# Minibinder mutations against a ParB/Sulfiredoxin domain-containing protein

The target is a ParB/Sulfiredoxin domain-containing protein from Enterobacteriaceae.

Target sequence: MGDTMQQRLTQDLTQFLASLPEDDRINAINEIRMAIHQVSPFREEPVDCVLWVKNSQLMPNDYNPNNVAPPEKKLLKKSIEIDGFTQPIVVTHTDKNALEIVDGFHRHEIGKGSSSLKLRLKGYLPVTCLEGTRNQRIAATIRHNRAA

Starting binder sequence: SKKERKERLLQEVEDIGDTATLVLDIFKKVEKLAKLDPKYVADYGKSALGYLKELLEMAKKIKSPDVRKEVEKLEKWLKREIKKLERKIKKLEQ

In silico complex, binder last:
């Protein structure tokens, strides 16, 4: 593949993304990441495809928010607020168009409950699907929830 | 070796096909996401068409008889997709 074609593809893609309103841009980024993932030699690795999803797409833990967070959660919260998310929340697709959390429960709780992170991240959280072959199903789940 | 040369050529054919698939998949997402702006979709489609035509020319440059059948299948598929996209662009510009 010639370097000139790669440069033009990249420019066309970023110009398209920049032309979209914010929520549409986030959805388009997810869709394009999934398309890239399908042709990636690393498509069996969940970290090859990180997606940004609304908090409402994640299965909540039925946790009472009145519980006091342990001191280590406070340090994690501060780290995420300063440095951002360096690790995604790990999820799996359910048959009911929802994403179930498998790992990163504290990262989910912090992202859901922090006012500064909600504002900065516009209510979105970063996820990876445990099974790479399910990334298209995750996209369909997100589209169904948005289309309603 | 002859086996290694054939494997490299088959990879080149596969790479062209994978790139064309990506171009087409991205265009389909642009079409869906920007459906209320058919002139923008048509303009993006013209870029996608250019990429497919460049990929067809790259496929034509693979002359080895070792992969002739694979290259012919790729060229035939690319020509079909190019025609489909040309018709879609024309409709979008109406």
């Amino acid at each position: 593949m010639g370097d000139t074609m790669q440069q033009r593809l990249t420019q066309d893609l970023t110009q398209f993304l920049a032309s979209l309103p914010e929520d549409d841009r986030i959805n388009a980024i997810n869709e394009i990441r999934m398309a890239i993932h399908q042709v990636s030699p690393f498509r069996e690795e969940p970290v090859d495809c990180v997606l940004w999803v609304k908090n409402s797409q994640l299965m909540p833990n039925d946790y009472n928010p009145n519980n006091v967070a342990p001191p280590e959660k406070k340090l994690l919260k501060k780290s995420i607020e300063i440095d951002g998310f360096t690790q995604p929340i790990v999820v799996t697709h359910t048959d009911k168009n929802a994403l179930e959390i498998v790992d990163g429960f504290h990262r989910h709780e912090i992202g859901k409950g922090s006012s500064s992170l909600k504002l900065r991240l516009k209510g979105y959280l970063p996820v990876t699907c445990l099974e790479g072959t399910r990334n298209q199903r995750i996209a369909a789940t997100i589209r169904h929830n948005r289309a309603a | 070796s002859k086996k290694e040369r054939k494997e490299r050529l088959l990879q080149e054919v596969e790479d062209i096909g994978d790139t064309a698939t990506l171009v087409l998949d991205i265009f389909k997402k642009v079409e869906k996401l920007a459906k209320l702006d058919p002139k923008y979709v048509a303009d993006y489609g013209k870029s996608a068409l250019g990429y497919l035509k460049e990929l067809l020319e790259m496929a034509k440059k693979i002359k080895s008889p070792d992969v002739r059948k694979e290259v012919e299948k790729l060229e035939k598929w690319l020509k079909r997709e190019i025609k489909k996209l040309e018709r879609k662009i024309k409709k979008l510009e109406q």

All structures and binding effects here are computational predictions, with no experimental measurement behind them.

## The target's N-terminal stretch and Phe16

Trial 1 makes p.Leu55Gln in binder helix 2, and computed binding goes down relative to the starting design, which remains the baseline. Leu55 rests against target Met1 and Met5, whereas the glutamine variant cannot be placed reliably on the target. A polar amide is probably a poor partner for these greasy methionines.

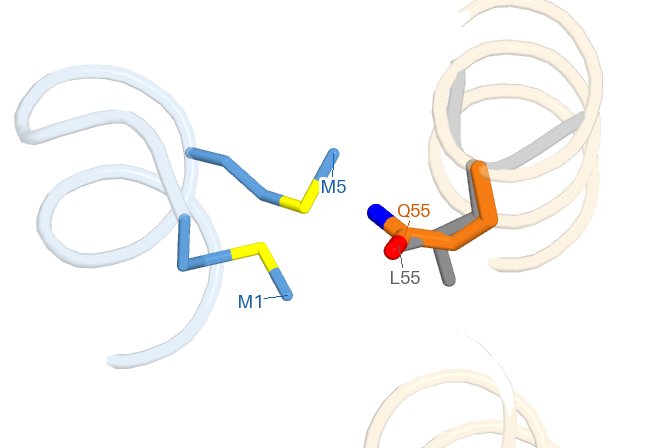
Close-up of p.Leu55Gln laid onto the baseline pose, with the old side chain gray, the new one orange, and target Met1 and Met5 blue. Each close-up shows one of several predicted models, with close polar atoms joined by dashes; the text follows the consensus of the predictions, so the two can differ.

In trial 2, p.Ala34Lys in binder helix 1 ranks lower and is set aside. Ala34 only grazes target Phe16, and the variant's binding position is uncertain. So faint a contact does not explain why lysine fares worse in this baseline.

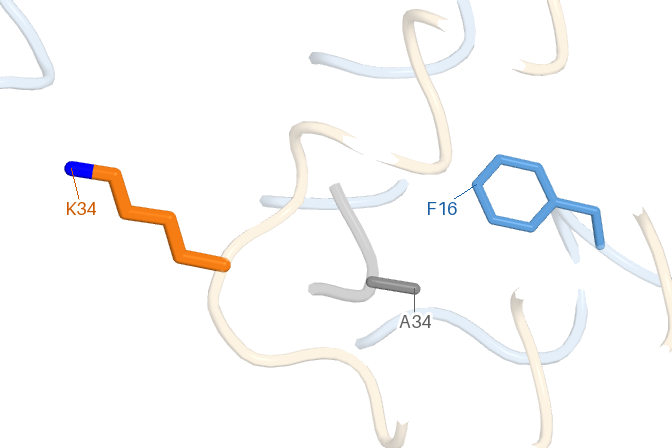
The p.Ala34Lys variant overlaid on the baseline pose, beside target Phe16.

Trial 3, p.Tyr51Gln in helix 2, is predicted to impair binding, so tyrosine stays. Tyr51 lies across target Met5, Arg8 and Leu9, and hydrogen-bonds to Asp12 and the backbone of Arg8. No dependable pose emerges with glutamine, which can form hydrogen bonds but presumably cannot replace the ring's broad packing surface.

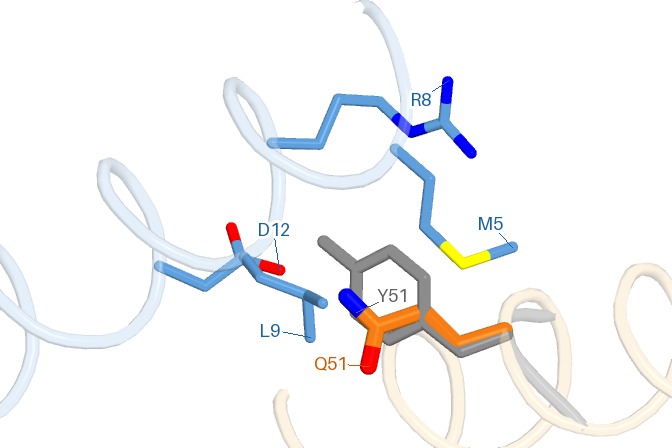
The p.Tyr51Gln variant on the baseline pose, with target Met5, Arg8, Leu9 and Asp12.

With p.Val41Tyr in trial 4, predicted affinity decreases and the baseline holds. Val41, in helix 2, has no consistent target contact, and the variant has no well-defined placement. The larger ring might disturb the binder's own fold, but the contacts offer no explanation.

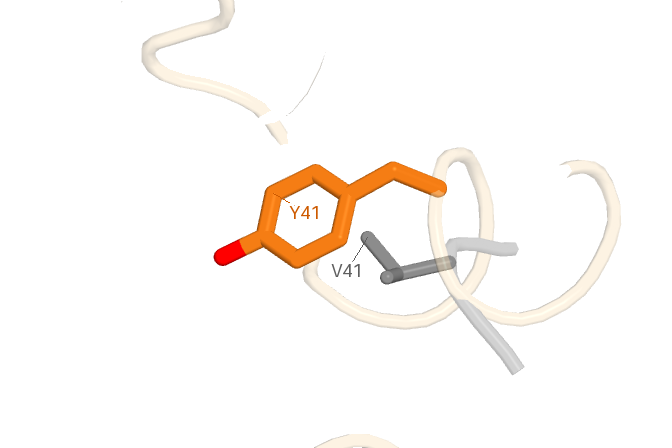
Close-up of p.Val41Tyr, with no target residue near enough to draw.

Trial 5 introduces p.Val30Trp in helix 1, which is expected to hurt and is not kept. Val30 sits against target Phe16, while the tryptophan variant yields no trustworthy complex. Both side chains are hydrophobic, so the bulk of the indole is the likelier problem.

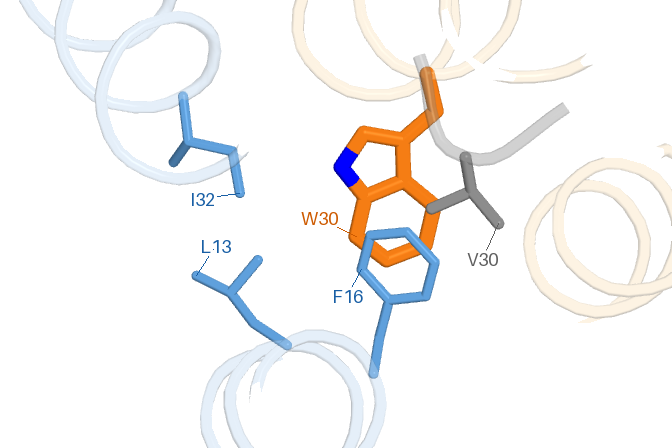
The p.Val30Trp mutation among target Leu13, Phe16 and Ile32.

## Around target Ala28 and Glu31, and beyond the contact surface

Trial 6 makes p.Lys29Val in helix 1, and computed binding goes up sharply. Lys29 lies against target Glu31 and forms a salt bridge with it. Val29 still touches Glu31 and adds target Ala28, while binder Lys32 takes over the salt bridge. Elsewhere, binder Asp25 gains contact with target Ala35, and binder Thr19 and Met58 lose theirs with target Met1.

A short, branched, nonpolar side chain plausibly fits better against the small alanine, letting the helices settle together without giving up the charge pair. This variant becomes the baseline.

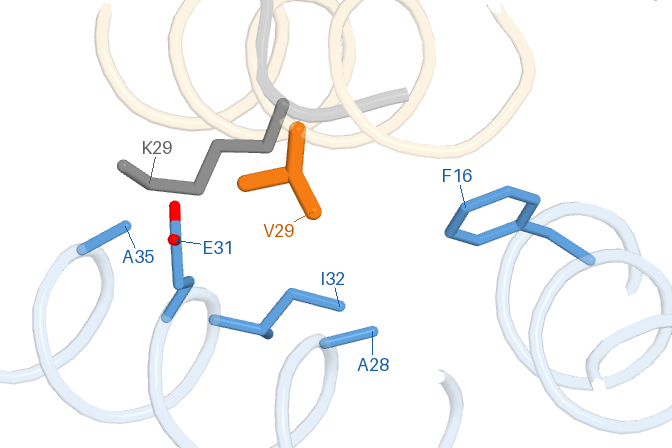
The p.Lys29Val mutation with target Phe16, Ala28, Glu31, Ile32 and Ala35.

In trial 7, p.Glu75Lys leaves predicted affinity about the same and is not carried forward. Neither side chain at this helix 3 position steadily touches the target, which probably explains why even a charge reversal matters so little.

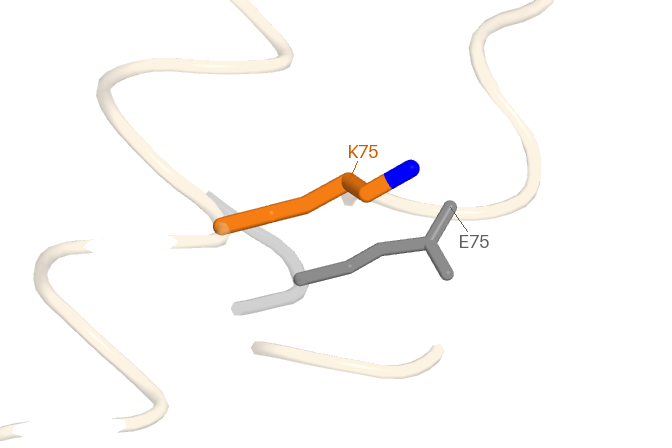
Close-up of p.Glu75Lys, with no target residue within drawing range.

## The target helix bearing Leu9 and Asp12

Trial 8, p.Ser47Lys in helix 2, is predicted to improve binding. Ser47 hardly reaches target Asp12, but Lys47 lies alongside it and forms a salt bridge. Length and positive charge together seem to suit this acidic spot, and Lys47 joins Val29 in the baseline.

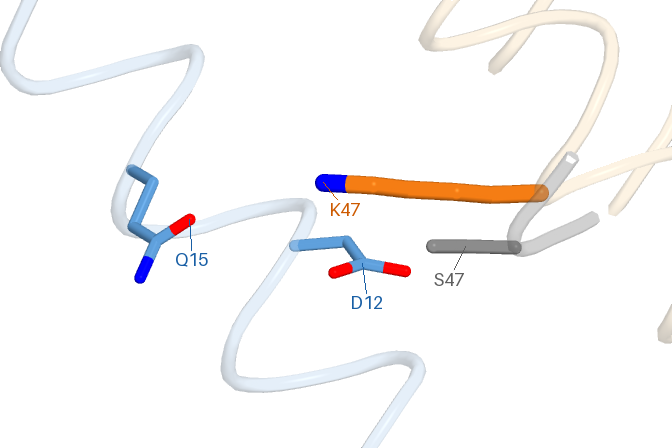
The p.Ser47Lys mutation beside target Asp12 and Gln15.

For p.Tyr44Arg in trial 9, also in helix 2, the ranking is essentially unchanged. Tyr44 contacts target Asp12; arginine keeps that contact and hydrogen-bonds to the same residue's backbone, while binder Val29 picks up target Phe16. No new salt bridge appears, and with binder Lys47 already paired to Asp12, another positive charge may have little to add. Tyr44 stays.

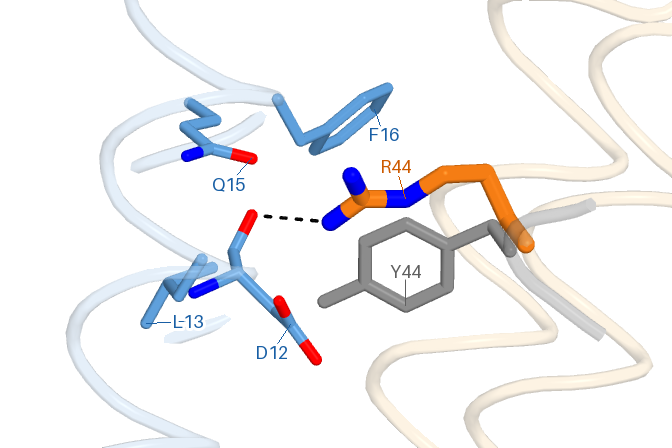
The p.Tyr44Arg mutation with target Asp12, Leu13, Gln15 and Phe16.

Trial 10 makes p.Val23Met in helix 1, and computed binding holds about level. Valine touches target Leu9, whereas methionine touches target Met5, one helical turn away. This looks like an even trade of hydrophobic contacts, and the baseline keeps Val23.

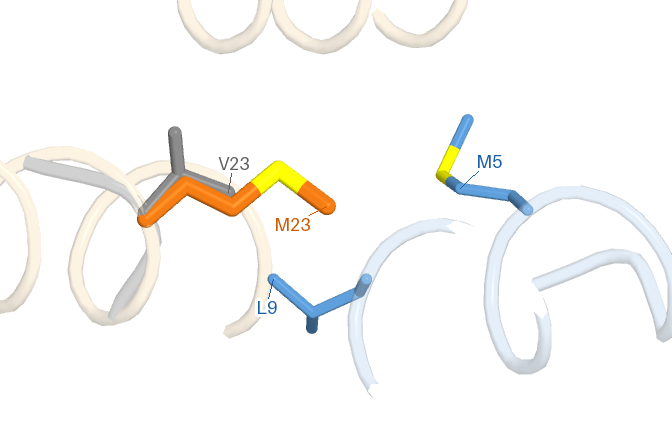
The p.Val23Met mutation next to target Met5 and Leu9.

## The patch from target Phe16 to Leu20

In trial 11, p.Leu33Val in helix 1 is expected neither to help nor to hurt. Leu33 meets target Ala28 and the loop residue Leu20. Valine retains Leu20 but exchanges Ala28 for Phe16, so either aliphatic side chain appears adequate. Leucine remains in place.

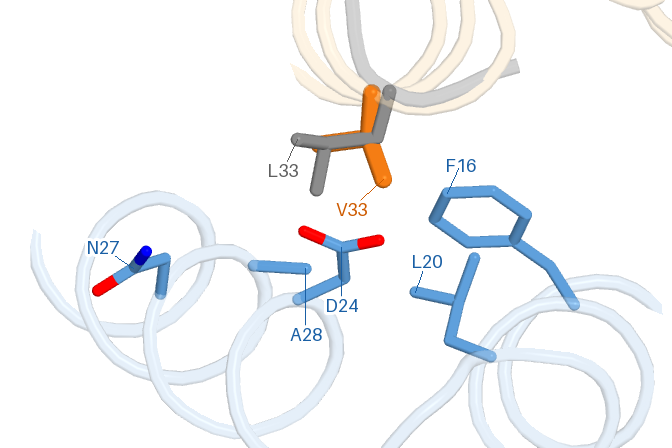
The p.Leu33Val mutation among target Phe16, Leu20, Asp24, Asn27 and Ala28.

Trial 12 applies p.Ala34Lys to the current baseline, and predicted affinity increases. Where alanine only brushes target Phe16, lysine lies against it and hydrogen-bonds to both the side chain and backbone of target Ser19. Binder Val29 and Leu33 also gain contact with Phe16. Lysine seems to serve twice here, offering hydrocarbon to the ring and an amino group to the serine. Lys34 enters the baseline.

The same mutation ranks lower in trial 2, before Val29 and Lys47 are present. Its value evidently depends on one or both, perhaps because they position the binder so that these contacts can form.

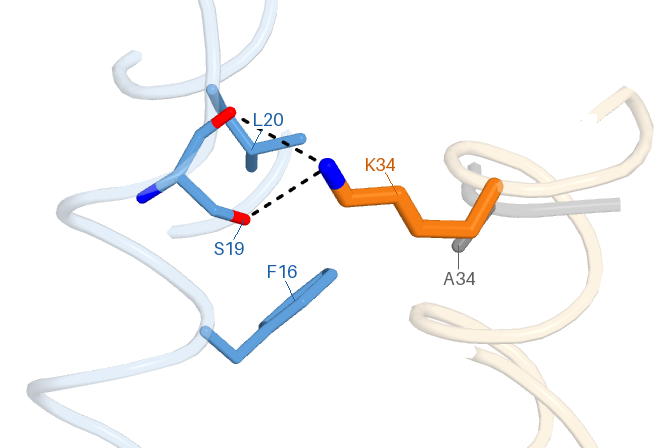
The p.Ala34Lys mutation with target Phe16, Ser19 and Leu20.

## Contacts with target Asp12, Met5 and Ala35

Trial 13 makes p.Lys47Ser, and computed binding goes down steeply, so Lys47 stays. Serine cannot supply the salt bridge to target Asp12, and the variant has no reliable bound arrangement. Earlier baselines do adopt a pose with Ser47, so the missing bridge may not be the whole story. This variant and that of trial 2 both combine Ser47 with Lys34, suggesting that Lys34 needs the support of Lys47.

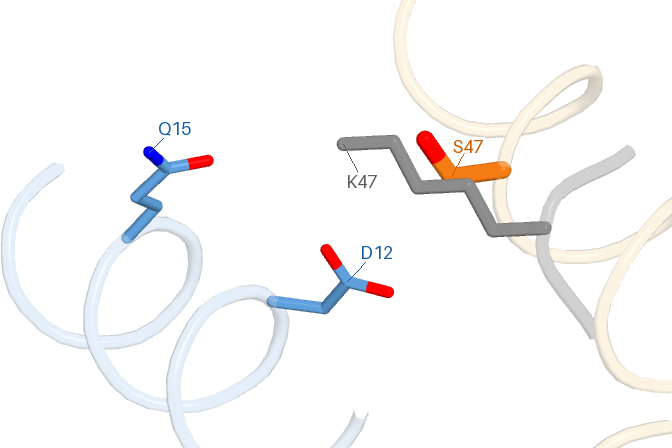
The p.Lys47Ser variant laid onto the baseline pose, with target Asp12 and Gln15.

With p.Thr19Ile in trial 14, predicted affinity scarcely moves. Both side chains at this helix 1 position merely skim target Met5, so the added hydrophobic surface probably goes unused. The baseline retains Thr19.

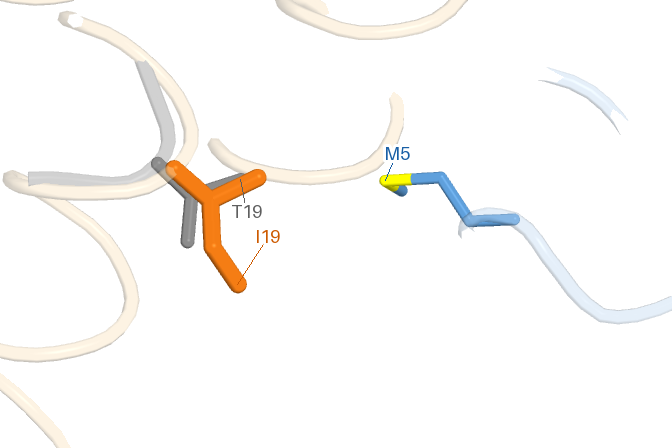
The p.Thr19Ile mutation near target Met5.

Trial 15, p.Asp25Ser in helix 1, ranks about even with the baseline and is not adopted. Aspartate rests on target Ala35, which the shorter serine only just reaches. Neither that contact nor the negative charge appears to contribute much.

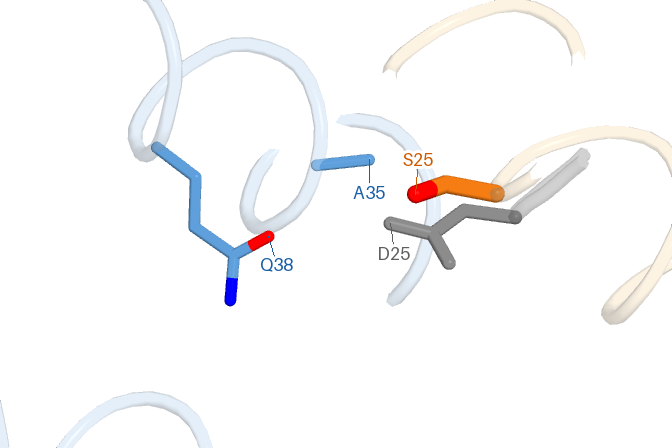
The p.Asp25Ser mutation beside target Ala35 and Gln38.

In trial 16, p.Lys47His ranks far lower, leaving the baseline unchanged. Lysine's packing and salt bridge with target Asp12 give way to a complex that cannot be modelled with confidence. Histidine is shorter and mostly uncharged at neutral pH, so, like serine, it probably lacks the reach and charge this position calls for.

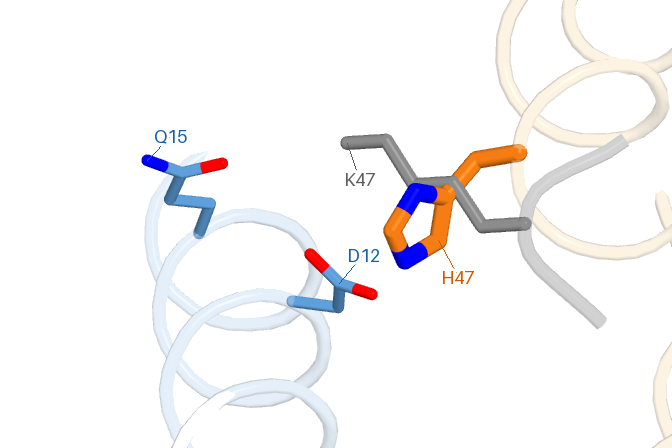
The p.Lys47His variant overlaid on the baseline pose, with target Asp12 and Gln15.

## The whole interface

The best design carries p.Lys29Val + p.Ala34Lys + p.Ser47Lys. It ranks far higher than the start, and its interface is predicted with confidence.

Final binder sequence: SKKERKERLLQEVEDIGDTATLVLDIFKVVEKLKKLDPKYVADYGKKALGYLKELLEMAKKIKSPDVRKEVEKLEKWLKREIKKLERKIKKLEQ

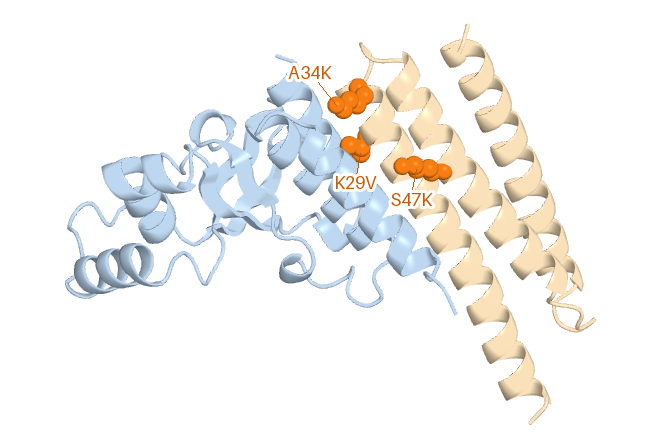
The final complex, with the target pale blue, the binder pale orange, and side chains that differ from the start shown as orange spheres.

The predictions favor two binder helices covering a largely helical, hydrophobic target surface and pairing with its charged residues. On helix 1, they favor compact nonpolar side chains at positions 29 and 30, both against target Phe16, with Val29 also meeting Ala28 and Glu31. Binder position 33 accepts leucine or valine, and position 23 valine or methionine. Binder Leu22 and Ile26 add hydrophobic contacts and Lys32 pairs with target Glu31, though these three are untested by mutation.

On helix 2, the favored residues are a long, positive Lys47 for target Asp12, an aromatic Tyr51 that both packs and hydrogen-bonds, and a nonpolar Leu55 against target Met5. Binder Glu54, also untested, pairs with target Arg8. With Val29 and Lys47 in place, binder Lys34 is expected to help by engaging target Phe16 and Ser19.

The mutations tried at binder positions 19, 25, 44 and 75 make little predicted difference. Those to avoid, by the same predictions, are glutamine at 51 or 55, tryptophan at 30, tyrosine at 41, lysine at 34 on its own, and especially serine or histidine in place of Lys47.